Interviewer: The target is an HK97 gp10 family phage protein from the Bacillus cereus group, possibly one domain of it, and the binder is an antibody Fv with a heavy and a light chain.
Target sequence: MASFKFNGNAVGKAIERASKEALEDVLNDLVKASSGAAPHDEGTLEKSWSKEISKDGEGFVGTVSYAVRGENGYNYAIKMHEQQYNLGEKSLAKGGGTGMSGANYQVGSHFLTRPLHGEEAAYQKYVAKQVAKVIE
Starting binder, heavy and light chains: VH: QVQLVQSGGGVVQPGRSLKLSCLASGYDVDDGYLNWVKQRPGRGLEWIGRIRFSTGYTHYNQDFKDRFTISRDKSKNTLYLQMNSLRPEDTAVYYCARSWMGQIYDWGQGTLVTVSS VL: DIQMTQSPSTLSASVGDRVTITCKASENIDDALSWYQQKPGKAPKLLIYGASKLHTGVPSRFSGSGSGTDFTLTISSLQPDDFATYYCGQDKRLNYTFGQGTKVEVK

Computed backbone of the complex, before any changes:
Amino acid sequence: MASFKFNGNAVGKAIERASKEALEDVLNDLVKASSGAAPHDEGTLEKSWSKEISKDGEGFVGTVSYAVRGENGYNYAIKMHEQQYNLGEKSLAKGGGTGMSGANYQVGSHFLTRPLHGEEAAYQKYVAKQVAKVIE
Amino acid sequence: QVQLVQSGGGVVQPGRSLKLSCLASGYDVDDGYLNWVKQRPGRGLEWIGRIRFSTGYTHYNQDFKDRFTISRDKSKNTLYLQMNSLRPEDTAVYYCARSWMGQIYDWGQGTLVTVSS
Amino acid sequence: DIQMTQSPSTLSASVGDRVTITCKASENIDDALSWYQQKPGKAPKLLIYGASKLHTGVPSRFSGSGSGTDFTLTISSLQPDDFATYYCGQDKRLNYTFGQGTKVEVK
């Protein structure tokens, strides 16, 4: 399992709702970009994602994770994420994943961390913009 | 491919009600918002409101909030516009539209509503 | 609410002309502006978003510029398919608002 978090800070009901909705948009974009960048293994890895928004003090945290577990409970997604690959034909045919900024993330290792770090500025701008819409 | 297929229009008398439908397919409907937009003959576009399909939470143009209600049915991937106490100035084409990241990307084909005595 | 004012209301042009349409917001909307094309009997179609970003599949003869309150849509060399009505719209505030439209018609 690999996991990355986004922090949103919310004050007031309208700001809280806007923060959660904007964070959901960002997490959906990250899932799309990272699953596109994930090596193809009959679709098991790239479909193993989960997302969660949780409260952390006065703010919110968005989390995306991938988990592929065998009979012994070992999370094979960690190996798939960190490992360098000689990509097979099906992985090479995927074309990667595209993020909110328009950037394309090639299929390969670090398929979650590369889109996360590449899109972080765009995601921060997006969340701030959506929250600002509810402040009249 | 995103598709927004609209239905439910027609001719009605003032004071009556009408419910419009918009069936969404070709994308994850929990991603972003679905909107209703009004276009009167020879006039520009007016945003009515939107719904977050995942949560059911709505935002309205205040000019419409008293008579119009936006809802959805997740099991049918369908967006609705309930229009009450219809007036002649409600005669228009009504569009459902998908928005994400602040932009309206995809539009349904439009539904004509005519309110006349 | 943010008022969006387009000019001109109607524009007569010939194929090959450079066409410019302006849109003015009643207050600062940064770059939160989109341009839409609509043909008779059809739904609007997104052309430009973020004031200047070309939507996928839109021909490169379309361009957008501006920020703040003053925005411009330009068609560098008008084609037969470009005779239509054009709308600007802002997404700075929750209540989306649109310009009244500019009809580009055959001269």
């Amino acid at each position: 399992m690999a996991s990355f978090k986004f922090n949103g800070n919310a004050v007031g009901k309208a700001i809280e709702r806007a923060s959660k909705e904007a964070l959901e948009d960002v997490l959906n974009d990250l899932v799309k970009a990272s699953s596109g960048a994930a090596p193809h293994d009959e679709g098991t890895l790239e479909k193993s994602w989960s997302k969660e928004i949780s409260k952390d003090g006065e703010g919110f945290v968005g989390t995306v994770s991938y988990a592929v577990r065998g009979e012994n409970g070992y999370n094979y997604a960690i190996k798939m994420h960190e490992q360098q690959y000689n990509l097979g034909e099906k992985s090479l045919a995927k074309g990667g994943g595209t993020g909110m900024s328009g950037a394309n993330y090639q299929v390969g290792s670090h398929f979650l961390t590369r889109p996360l770090h590449g899109e972080e500025a765009a995601y921060q701008k997006y969340v701030a913009k959506q929250v600002a819409k509810v402040i009249e | 491919q995103v598709q927004l297929v609209q239905s439910g229009g027609g001719v009605v008398q003032p004071g009556r009600s009408l419910k419009l439908s918009c069936l969404a397919s070709g994308y994850d409907v929990d991603d972003g918002y679905l909107n209703w937009v009004k276009q009167r003959p020879g006039r520009g576009l007016e945003w009515i409101g939107r719904i977050r399909f995942s949560t059911g939470y709505t935002h309205y143009n205040q000019d419409f909030k008293d008579r119009f209600t936006i809802s959805r049915d997740k099991s049918k991937n369908t967006l609705y516009l309930q229009m009450n106490s219809l007036r002649p100035e409600d005669t228009a084409v009504y569009y459902c539209a998908r928005s994400w990241m602040g932009q309206i990307y995809d539009w349904g084909q439009g539904t004509l509503v005519t309110v006349s005595s | 609410d943010i008022q969006m004012t387009q000019s001109p209301s109607t524009l007569s042009a010939s194929v090959g002309d450079r066409v410019t349409i302006t849109c003015k917001a009643s207050e600062n909307i940064d770059d939160a502006l989109s341009w839409y094309q609509q043909k008779p009997g059809k739904a609007p179609k997104l052309l430009i978003y973020g004031a200047s970003k070309l939507h996928t599949g839109v021909p490169s003869r379309f361009s957008g510029s501006g920020s703040g309150t003053d925005f411009t849509l330009t068609i560098s060399s008008l084609q037969p398919d470009d005779f239509a009505t054009y709308y600007c719209g802002q997404d700075k505030r929750l209540n989306y608002t649109f310009g009244q439209g500019t009809k580009v018609e055959v001269k």
Which part of the target does the binder cover?

Designer: Mostly helices. One stretch is acidic, with target Glu21, Glu24, Asp25 and Asp29, though target Arg17 and Lys32 sit nearby. Another is basic, with target Lys129 and Lys133. Target Met100 and Ser101 add a loop, and Trp49 and Lys51 a strand. Residues are numbered sequentially along each chain.

Interviewer: How does the starting design meet that surface?

Designer: Heavy Arg52 forms salt bridges with target Glu24 and Asp25, heavy Tyr33 hydrogen-bonds to target Glu21, and heavy Tyr57 lies against target Arg17. Heavy Trp100 and Met101 cover target Asp29, Met100 and Tyr126. One awkward spot is heavy Asp31, whose negative charge is close to target Asp25. Nothing here has been measured in a lab: the structures are modelled, and each effect is called from how a structure prediction model rates the interface.

Interviewer: Take heavy D31L + light A32D, in the first loop of each chain. After these swaps, does the binder bind the target more or less avidly?

Designer: More avidly, it seems from the prediction, so both swaps are carried forward. Heavy Asp31 was near a like charge; heavy Leu31 rests against target Asn28 instead. Light Ala32 had almost no contact, while light Asp32 forms a salt bridge with target Lys129. Relief of repulsion and a new charge pair probably both suit this surface, but the two swaps can't be separated.

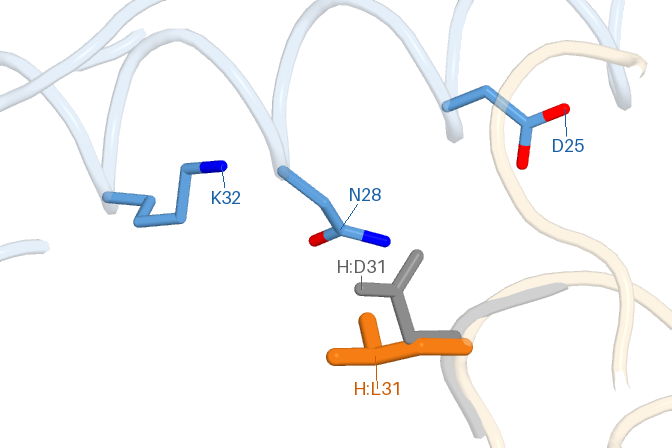
Heavy D31L near target Asp25, Asn28 and Lys32, with the old side chain gray, the new one orange and the target's residues blue. In every panel, a dashed line is a polar contact in that particular model; only those that persist from model to model count as bonds in the text.

Interviewer: Next, light D31W + light D91G, in the first and third light loops. Could you check whether this mutant gives the target a stronger partner than the running best?

Designer: No, a much weaker one is predicted, and the running best stays. Light Asp31 did little beforehand, but light Asp91 made a salt bridge with target Lys129 and a backbone hydrogen bond to target Lys133. The model doesn't settle on a reliable placement for the mutant, so its contacts can't explain the drop or say which swap matters more.

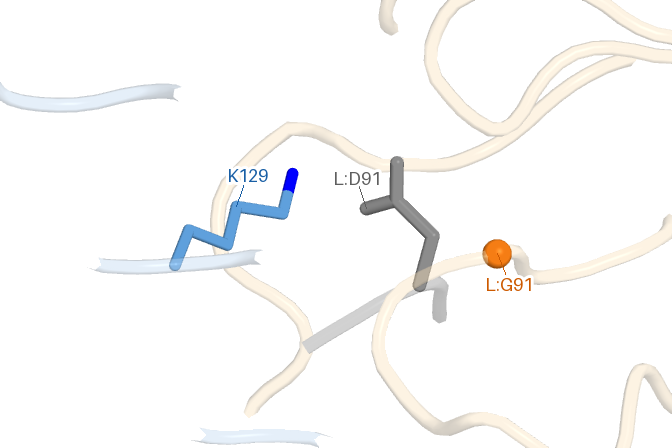
Light D91G beside target Lys129.

Interviewer: We are deciding which designs to keep. Should the mutant with heavy L31F + S54A + Y57S + G102H bind the target worse than the running best?

Designer: Yes, far worse by prediction, so none of the four is kept. Heavy Phe31 still touches target Asn28, and heavy His102 gains contact with target Met100. But heavy Ser57 is too small to keep the old tyrosine's cover over target Arg17, and reaches target Glu21 instead. Heavy Ala54 finds no lasting partner, and heavy Tyr33 loses its hydrogen bond to target Glu21. The lost aromatic surface may contribute, though four swaps came together.

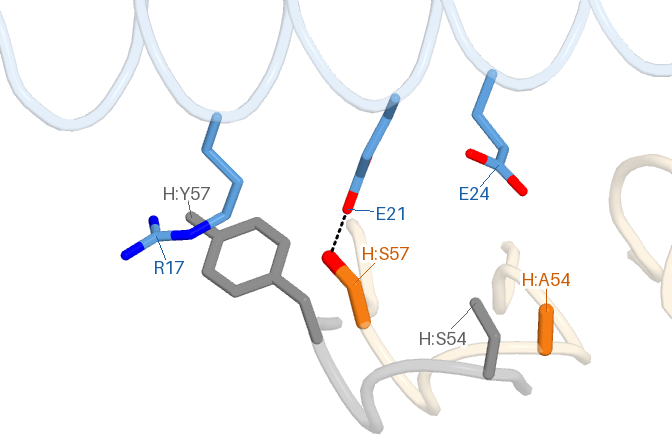
Heavy Y57S and S54A near target Arg17, Glu21 and Glu24.

Interviewer: Is it correct to say that the heavy G32K + Y57W mutant outperforms the running best in binding the target?

Designer: Incorrect; it is predicted to underperform, and the running best is unchanged. Heavy Lys32 makes only marginal contact with target Asp25, much as glycine did. Heavy Trp57 spreads over target Arg17, Lys20 and Glu21, but the hydrogen bond tyrosine made to Arg17 goes. The whole binder also shifts, and heavy Arg52 loses its hydrogen bond to the backbone of target Glu21. A larger aromatic side chain may not fit without that shift.

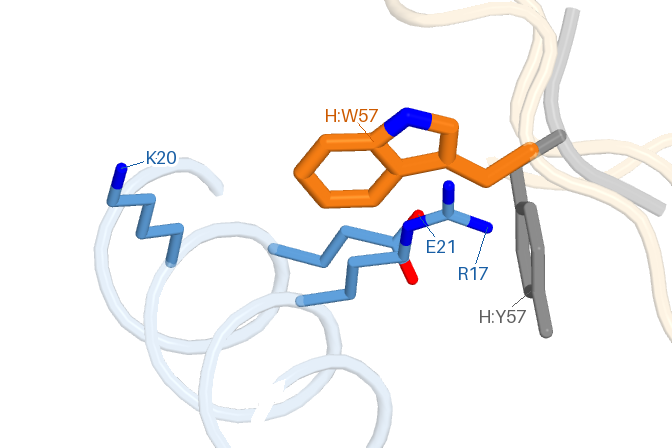
Heavy Y57W near target Arg17, Lys20 and Glu21.

Interviewer: Now heavy L31E + W100R with light D91L + K92E. Does the binder bind more or less avidly?

Designer: Less avidly, according to the prediction, so these swaps are dropped. Heavy Trp100 covered target Asp25, Asn28 and Asp29. Heavy Arg100 gains a salt bridge with Asp29, but its positive charge is also close to target Lys32, a likely cost. Heavy Glu31 keeps the Asn28 contact. On the light chain, Leu91 gives up the salt bridge with target Lys129 while Glu92 makes one, so charge is partly redistributed there. No single swap can be blamed.

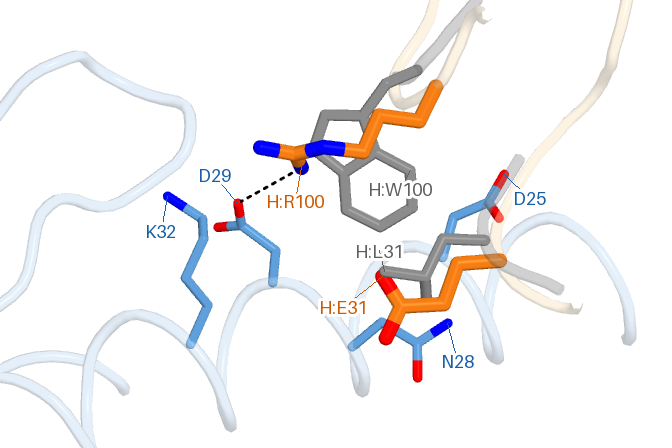
Heavy W100R and L31E near target Asp25, Asn28, Asp29 and Lys32.

Interviewer: Light K53S is a lone swap in the second light loop. Would this mutant be a stronger partner for the target than the running best?

Designer: No, a weaker one is predicted, and lysine stays. Light Lys53 only grazes target Ser101, and light Ser53 has no lasting contact at all. The shorter, uncharged side chain presumably can't reach the loop, but so slight a contact doesn't fully explain the loss.

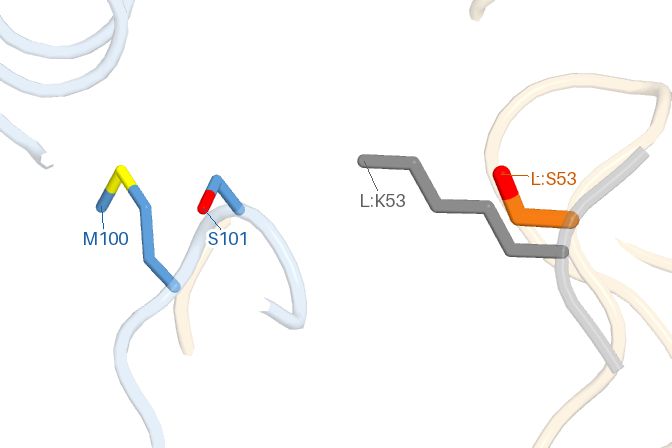
Light K53S near target Met100 and Ser101.

Interviewer: What about heavy R52I + light K53Q? Should we expect worse binding than the running best?

Designer: Yes, far worse in the prediction, so the running best stands. Heavy Arg52, in the second heavy loop, held salt bridges with target Glu24 and Asp25 and a hydrogen bond to the backbone of Glu21. Heavy Ile52 merely touches Glu24. An uncharged side chain can't replace those charge pairs, a likely part of the loss. Light Gln53 also lacks a steady contact, and the binder moves, bringing heavy Asp28 and Asp30 against target Trp49.

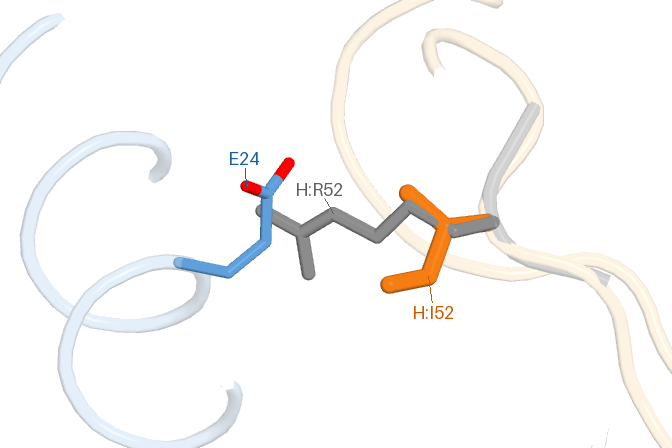
Heavy R52I near target Glu24, with the old binder laid onto the new pose.

Interviewer: Heavy Y33K changes one residue in the first heavy loop. Is it correct to say that it outperforms the running best?

Designer: Correct; it is predicted to outperform it, and heavy Lys33 joins heavy Leu31 and light Asp32 in the running best. Heavy Tyr33 made a hydrogen bond to target Glu21; heavy Lys33 makes a salt bridge with target Asp25. A positive charge probably suits this acidic patch better. Nearby, heavy Arg52 trades its salt bridge with Glu24 for one with Glu21, and heavy Leu31 gains contact with target Trp49.

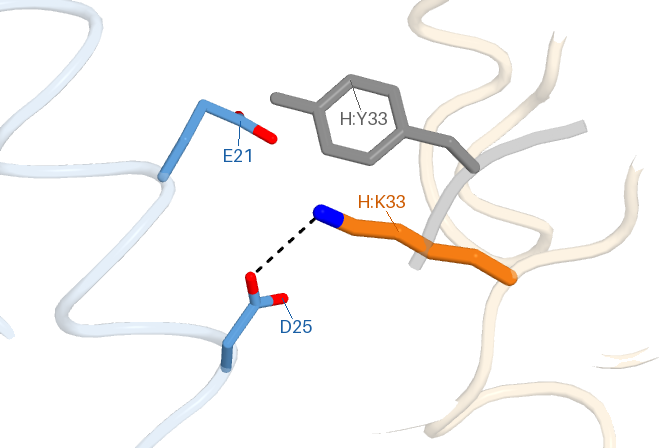
Heavy Y33K near target Glu21 and Asp25.

Interviewer: With heavy Y57R + light D91N, does the binder bind more or less avidly?

Designer: Apparently neither; predicted binding looks unchanged, and the swaps are not carried forward. Heavy Arg57 still lies against target Arg17 and Glu21, although it is close to Arg17's like charge. Light Asn91 loses the salt bridge with target Lys129 but keeps the backbone hydrogen bond to Lys133. Perhaps the preserved contacts cover the losses, or one swap offsets the other.

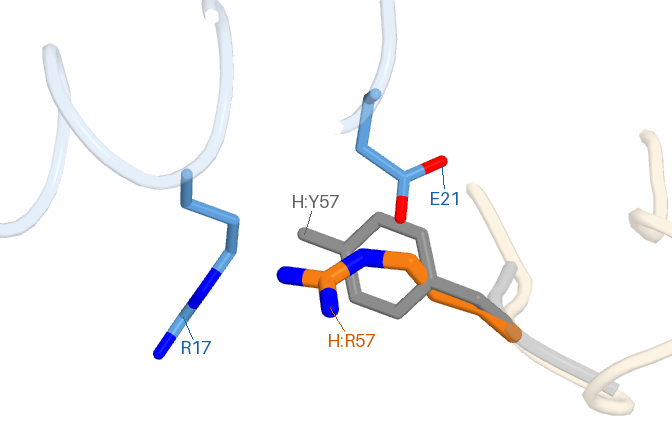
Heavy Y57R near target Arg17 and Glu21.

Interviewer: Heavy R52H + light K92W comes next. Is this mutant a stronger partner than the running best?

Designer: No, the prediction makes it weaker, so arginine and lysine remain. Heavy His52 touches target Glu21 and Glu24 and hydrogen-bonds to Asp25, but arginine's salt bridges with Glu21 and Asp25 are gone. Light Trp92 gains cover over target Lys129 and a backbone hydrogen bond to Lys133. Weaker charge pairing at heavy 52 is a plausible cause, though not an isolated one.

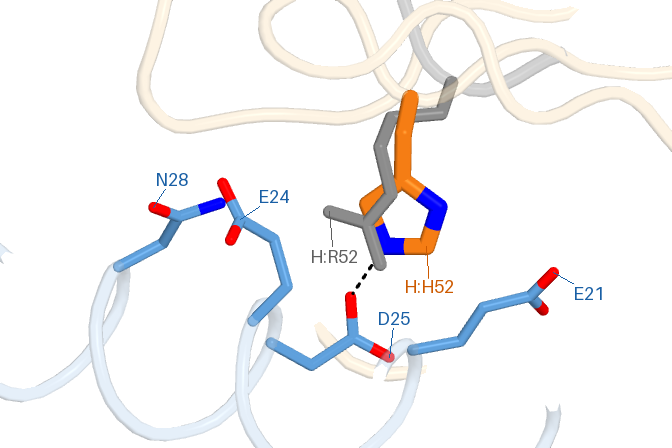
Heavy R52H near target Glu21, Glu24, Asp25 and Asn28.

Interviewer: Now heavy Y57R + W100H + G102T with light D91N. Should this mutant bind worse than the running best?

Designer: No, it should bind better by prediction, and all four swaps are carried forward. Heavy His100 keeps tryptophan's contacts with target Asn28, Asp29 and Lys32, including the hydrogen bond to Asp29. Heavy Thr102 settles against target Tyr126, which glycine scarcely met. Heavy Arg57 now pairs with target Glu21, while light Asn91 has no steady contact. Since Y57R + D91N alone looked neutral, the gain probably depends on W100H, G102T or both.

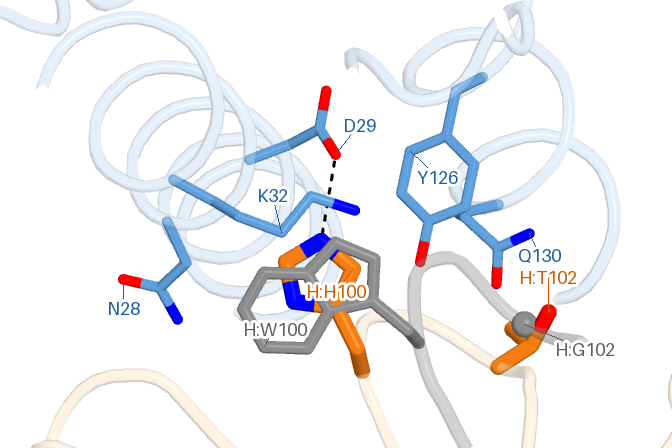
Heavy W100H and G102T near target Asn28, Asp29, Lys32, Tyr126 and Gln130.

Interviewer: Is it correct to say that heavy L31D + T102D with light Y49R + R93L outperforms this new running best?

Designer: Incorrect; it is predicted to underperform, and the running best holds. There are new charge pairs: heavy Asp31 with target Lys51, and heavy Asp102 with target Lys129 and Lys133. Light Arg49, in the framework, also hydrogen-bonds to the backbone of target Met100. Against that, heavy Asp31 loses leucine's contact with target Val31 and Trp49, light Leu93 loses arginine's salt bridge with target Glu136, and heavy Lys33 loses its own with Asp25. A charged residue at heavy 31 is probably a poor match for that nonpolar surface.

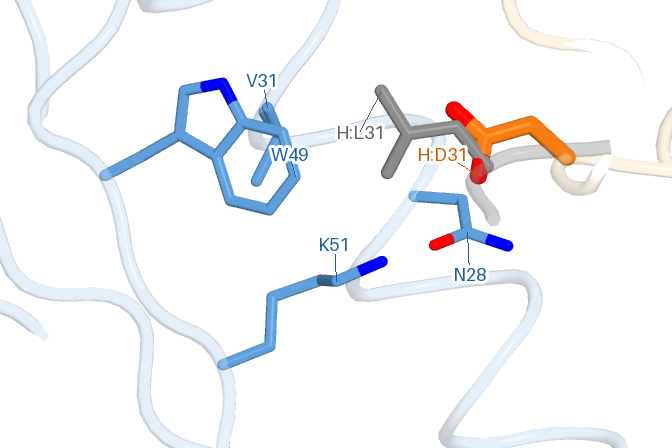
Heavy L31D near target Asn28, Val31, Trp49 and Lys51.

Interviewer: Light R93V sits in the third light loop. More avid binding, or less?

Designer: Apparently neither; binding is predicted to stay level, and arginine is kept. Light Arg93 formed a salt bridge with target Glu136, whereas light Val93 has only a marginal contact with target Lys133. That charge pair probably contributes little.

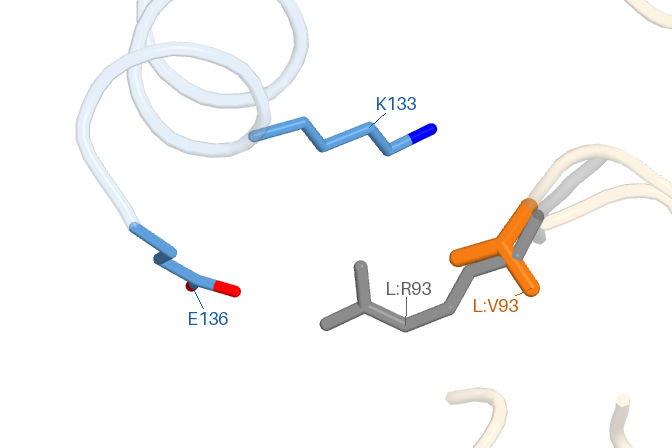
Light R93V near target Lys133 and Glu136.

Interviewer: Could you check heavy R52K + M101Y? Is it a stronger partner than the running best?

Designer: No, a far weaker one is predicted, so neither swap is kept. Heavy Lys52 retains the salt bridges with target Glu24 and Asp25 and the hydrogen bond to Glu21's backbone, losing only its broader contact with Glu21. Heavy Tyr101 gains a hydrogen bond to target Asn28 but leaves Val26. Backbone hydrogen bonds from heavy Asp30 and Leu31 also vanish. These changes look too modest to explain so large a drop.

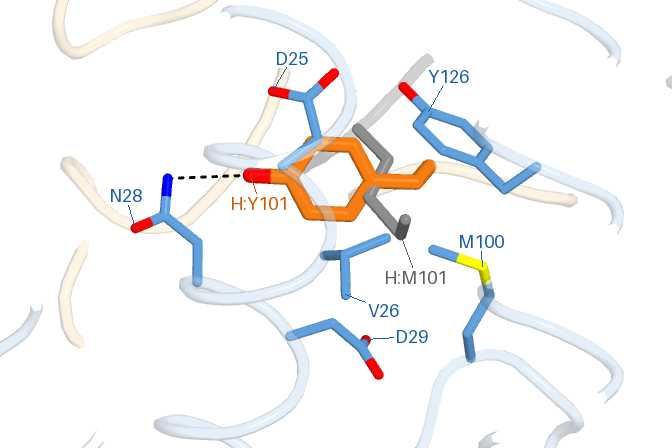
Heavy M101Y near target Asp25, Val26, Asn28, Asp29, Met100 and Tyr126.

Interviewer: Heavy D28G + L31T + R57Y + T102H: should this mutant bind worse than the running best?

Designer: Yes, worse, the prediction says, and the running best stays. Heavy Gly28 loses aspartate's contact with target Trp49. Heavy Thr31 keeps its backbone hydrogen bond to target Asn28 but not leucine's cover over Val31 and Trp49. Heavy Tyr57 gives up arginine's salt bridge with Glu21, and heavy His102 exchanges Tyr126 for a hydrogen bond to Lys133. Lost nonpolar contact at heavy 31 may matter, but the four swaps can't be untangled.

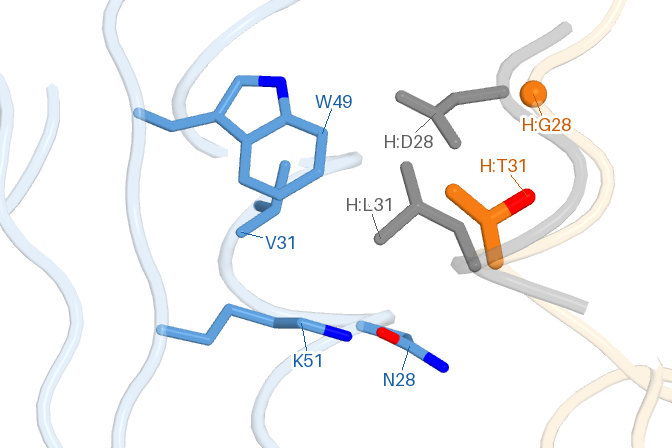
Heavy L31T and D28G near target Asn28, Val31, Trp49 and Lys51.

Interviewer: Is it correct to say that heavy G32R outperforms the running best?

Designer: Incorrect; predicted performance is on par, so glycine stays. Heavy Arg32 has only fleeting contact with target Asn28 and Lys32. The position probably lies too far from the main contacts to matter much.

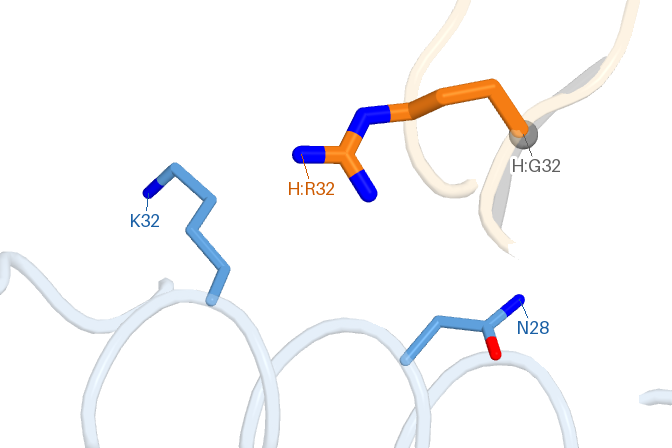
Heavy G32R near target Asn28 and Lys32.

Interviewer: And heavy R52L + S54P + M101A with light K53W? Does the binder bind more or less avidly?

Designer: Far less avidly, by prediction, and none of these swaps is kept. In the running best, heavy Arg52 pairs with target Glu24 and Asp25, heavy Ser54 hydrogen-bonds to Glu24, heavy Met101 covers a broad patch from Asp25 to Tyr126, and light Lys53 hydrogen-bonds to the backbone of Met100 and Ser101. The mutant's modelled placement is too uncertain to read, but removing arginine's charge and methionine's bulk is a plausible part of the loss.

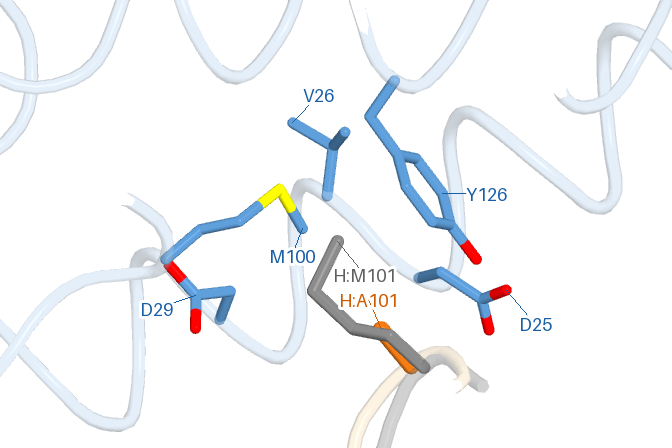
Heavy M101A near target Asp25, Val26, Asp29, Met100 and Tyr126.

Interviewer: Which design is the overall best, then?

Designer: The one with heavy D31L + Y33K + Y57R + W100H + G102T and light A32D + D91N. It is predicted to bind far better than the start, with a confidently modelled interface.
Final design, heavy and light chains: VH: QVQLVQSGGGVVQPGRSLKLSCLASGYDVDLGKLNWVKQRPGRGLEWIGRIRFSTGRTHYNQDFKDRFTISRDKSKNTLYLQMNSLRPEDTAVYYCARSHMTQIYDWGQGTLVTVSS VL: DIQMTQSPSTLSASVGDRVTITCKASENIDDDLSWYQQKPGKAPKLLIYGASKLHTGVPSRFSGSGSGTDFTLTISSLQPDDFATYYCGQNKRLNYTFGQGTKVEVK

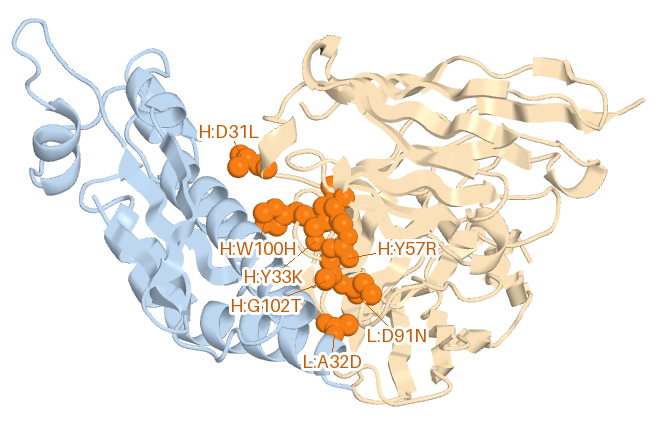
The whole final complex, with the target pale blue, the binder pale orange and the side chains that differ from the start as orange spheres.

Interviewer: So what does this target want from a binder?

Designer: The predictions favor positive charge over the acidic helix. Heavy Lys33 has the cleanest support, as a lone swap. Heavy Arg52 looks central: isoleucine, histidine, lysine and leucine all came with predicted losses, though always alongside other swaps. Heavy 57 accepts arginine, while serine and tryptophan appeared only in weaker mutants.

Heavy 31 seems to want a nonpolar side chain, and leucine is the best seen. Aspartate, glutamate, threonine and even phenylalanine appeared in weaker designs, never tested alone. In the third heavy loop, the predictions favor histidine at 100, methionine at 101 and small threonine at 102, again with shared credit.

Toward the basic patch, light Asp32 is favored for pairing with target Lys129, and light Lys53 is worth keeping, since serine alone weakened the prediction. Light 93 and heavy 32 look tolerant.

What to avoid: negative charge beside target Asp25, the loss of arginine at heavy 52, and trust in a tally of salt bridges. Some mutants gained charge pairs and were still predicted to bind worse.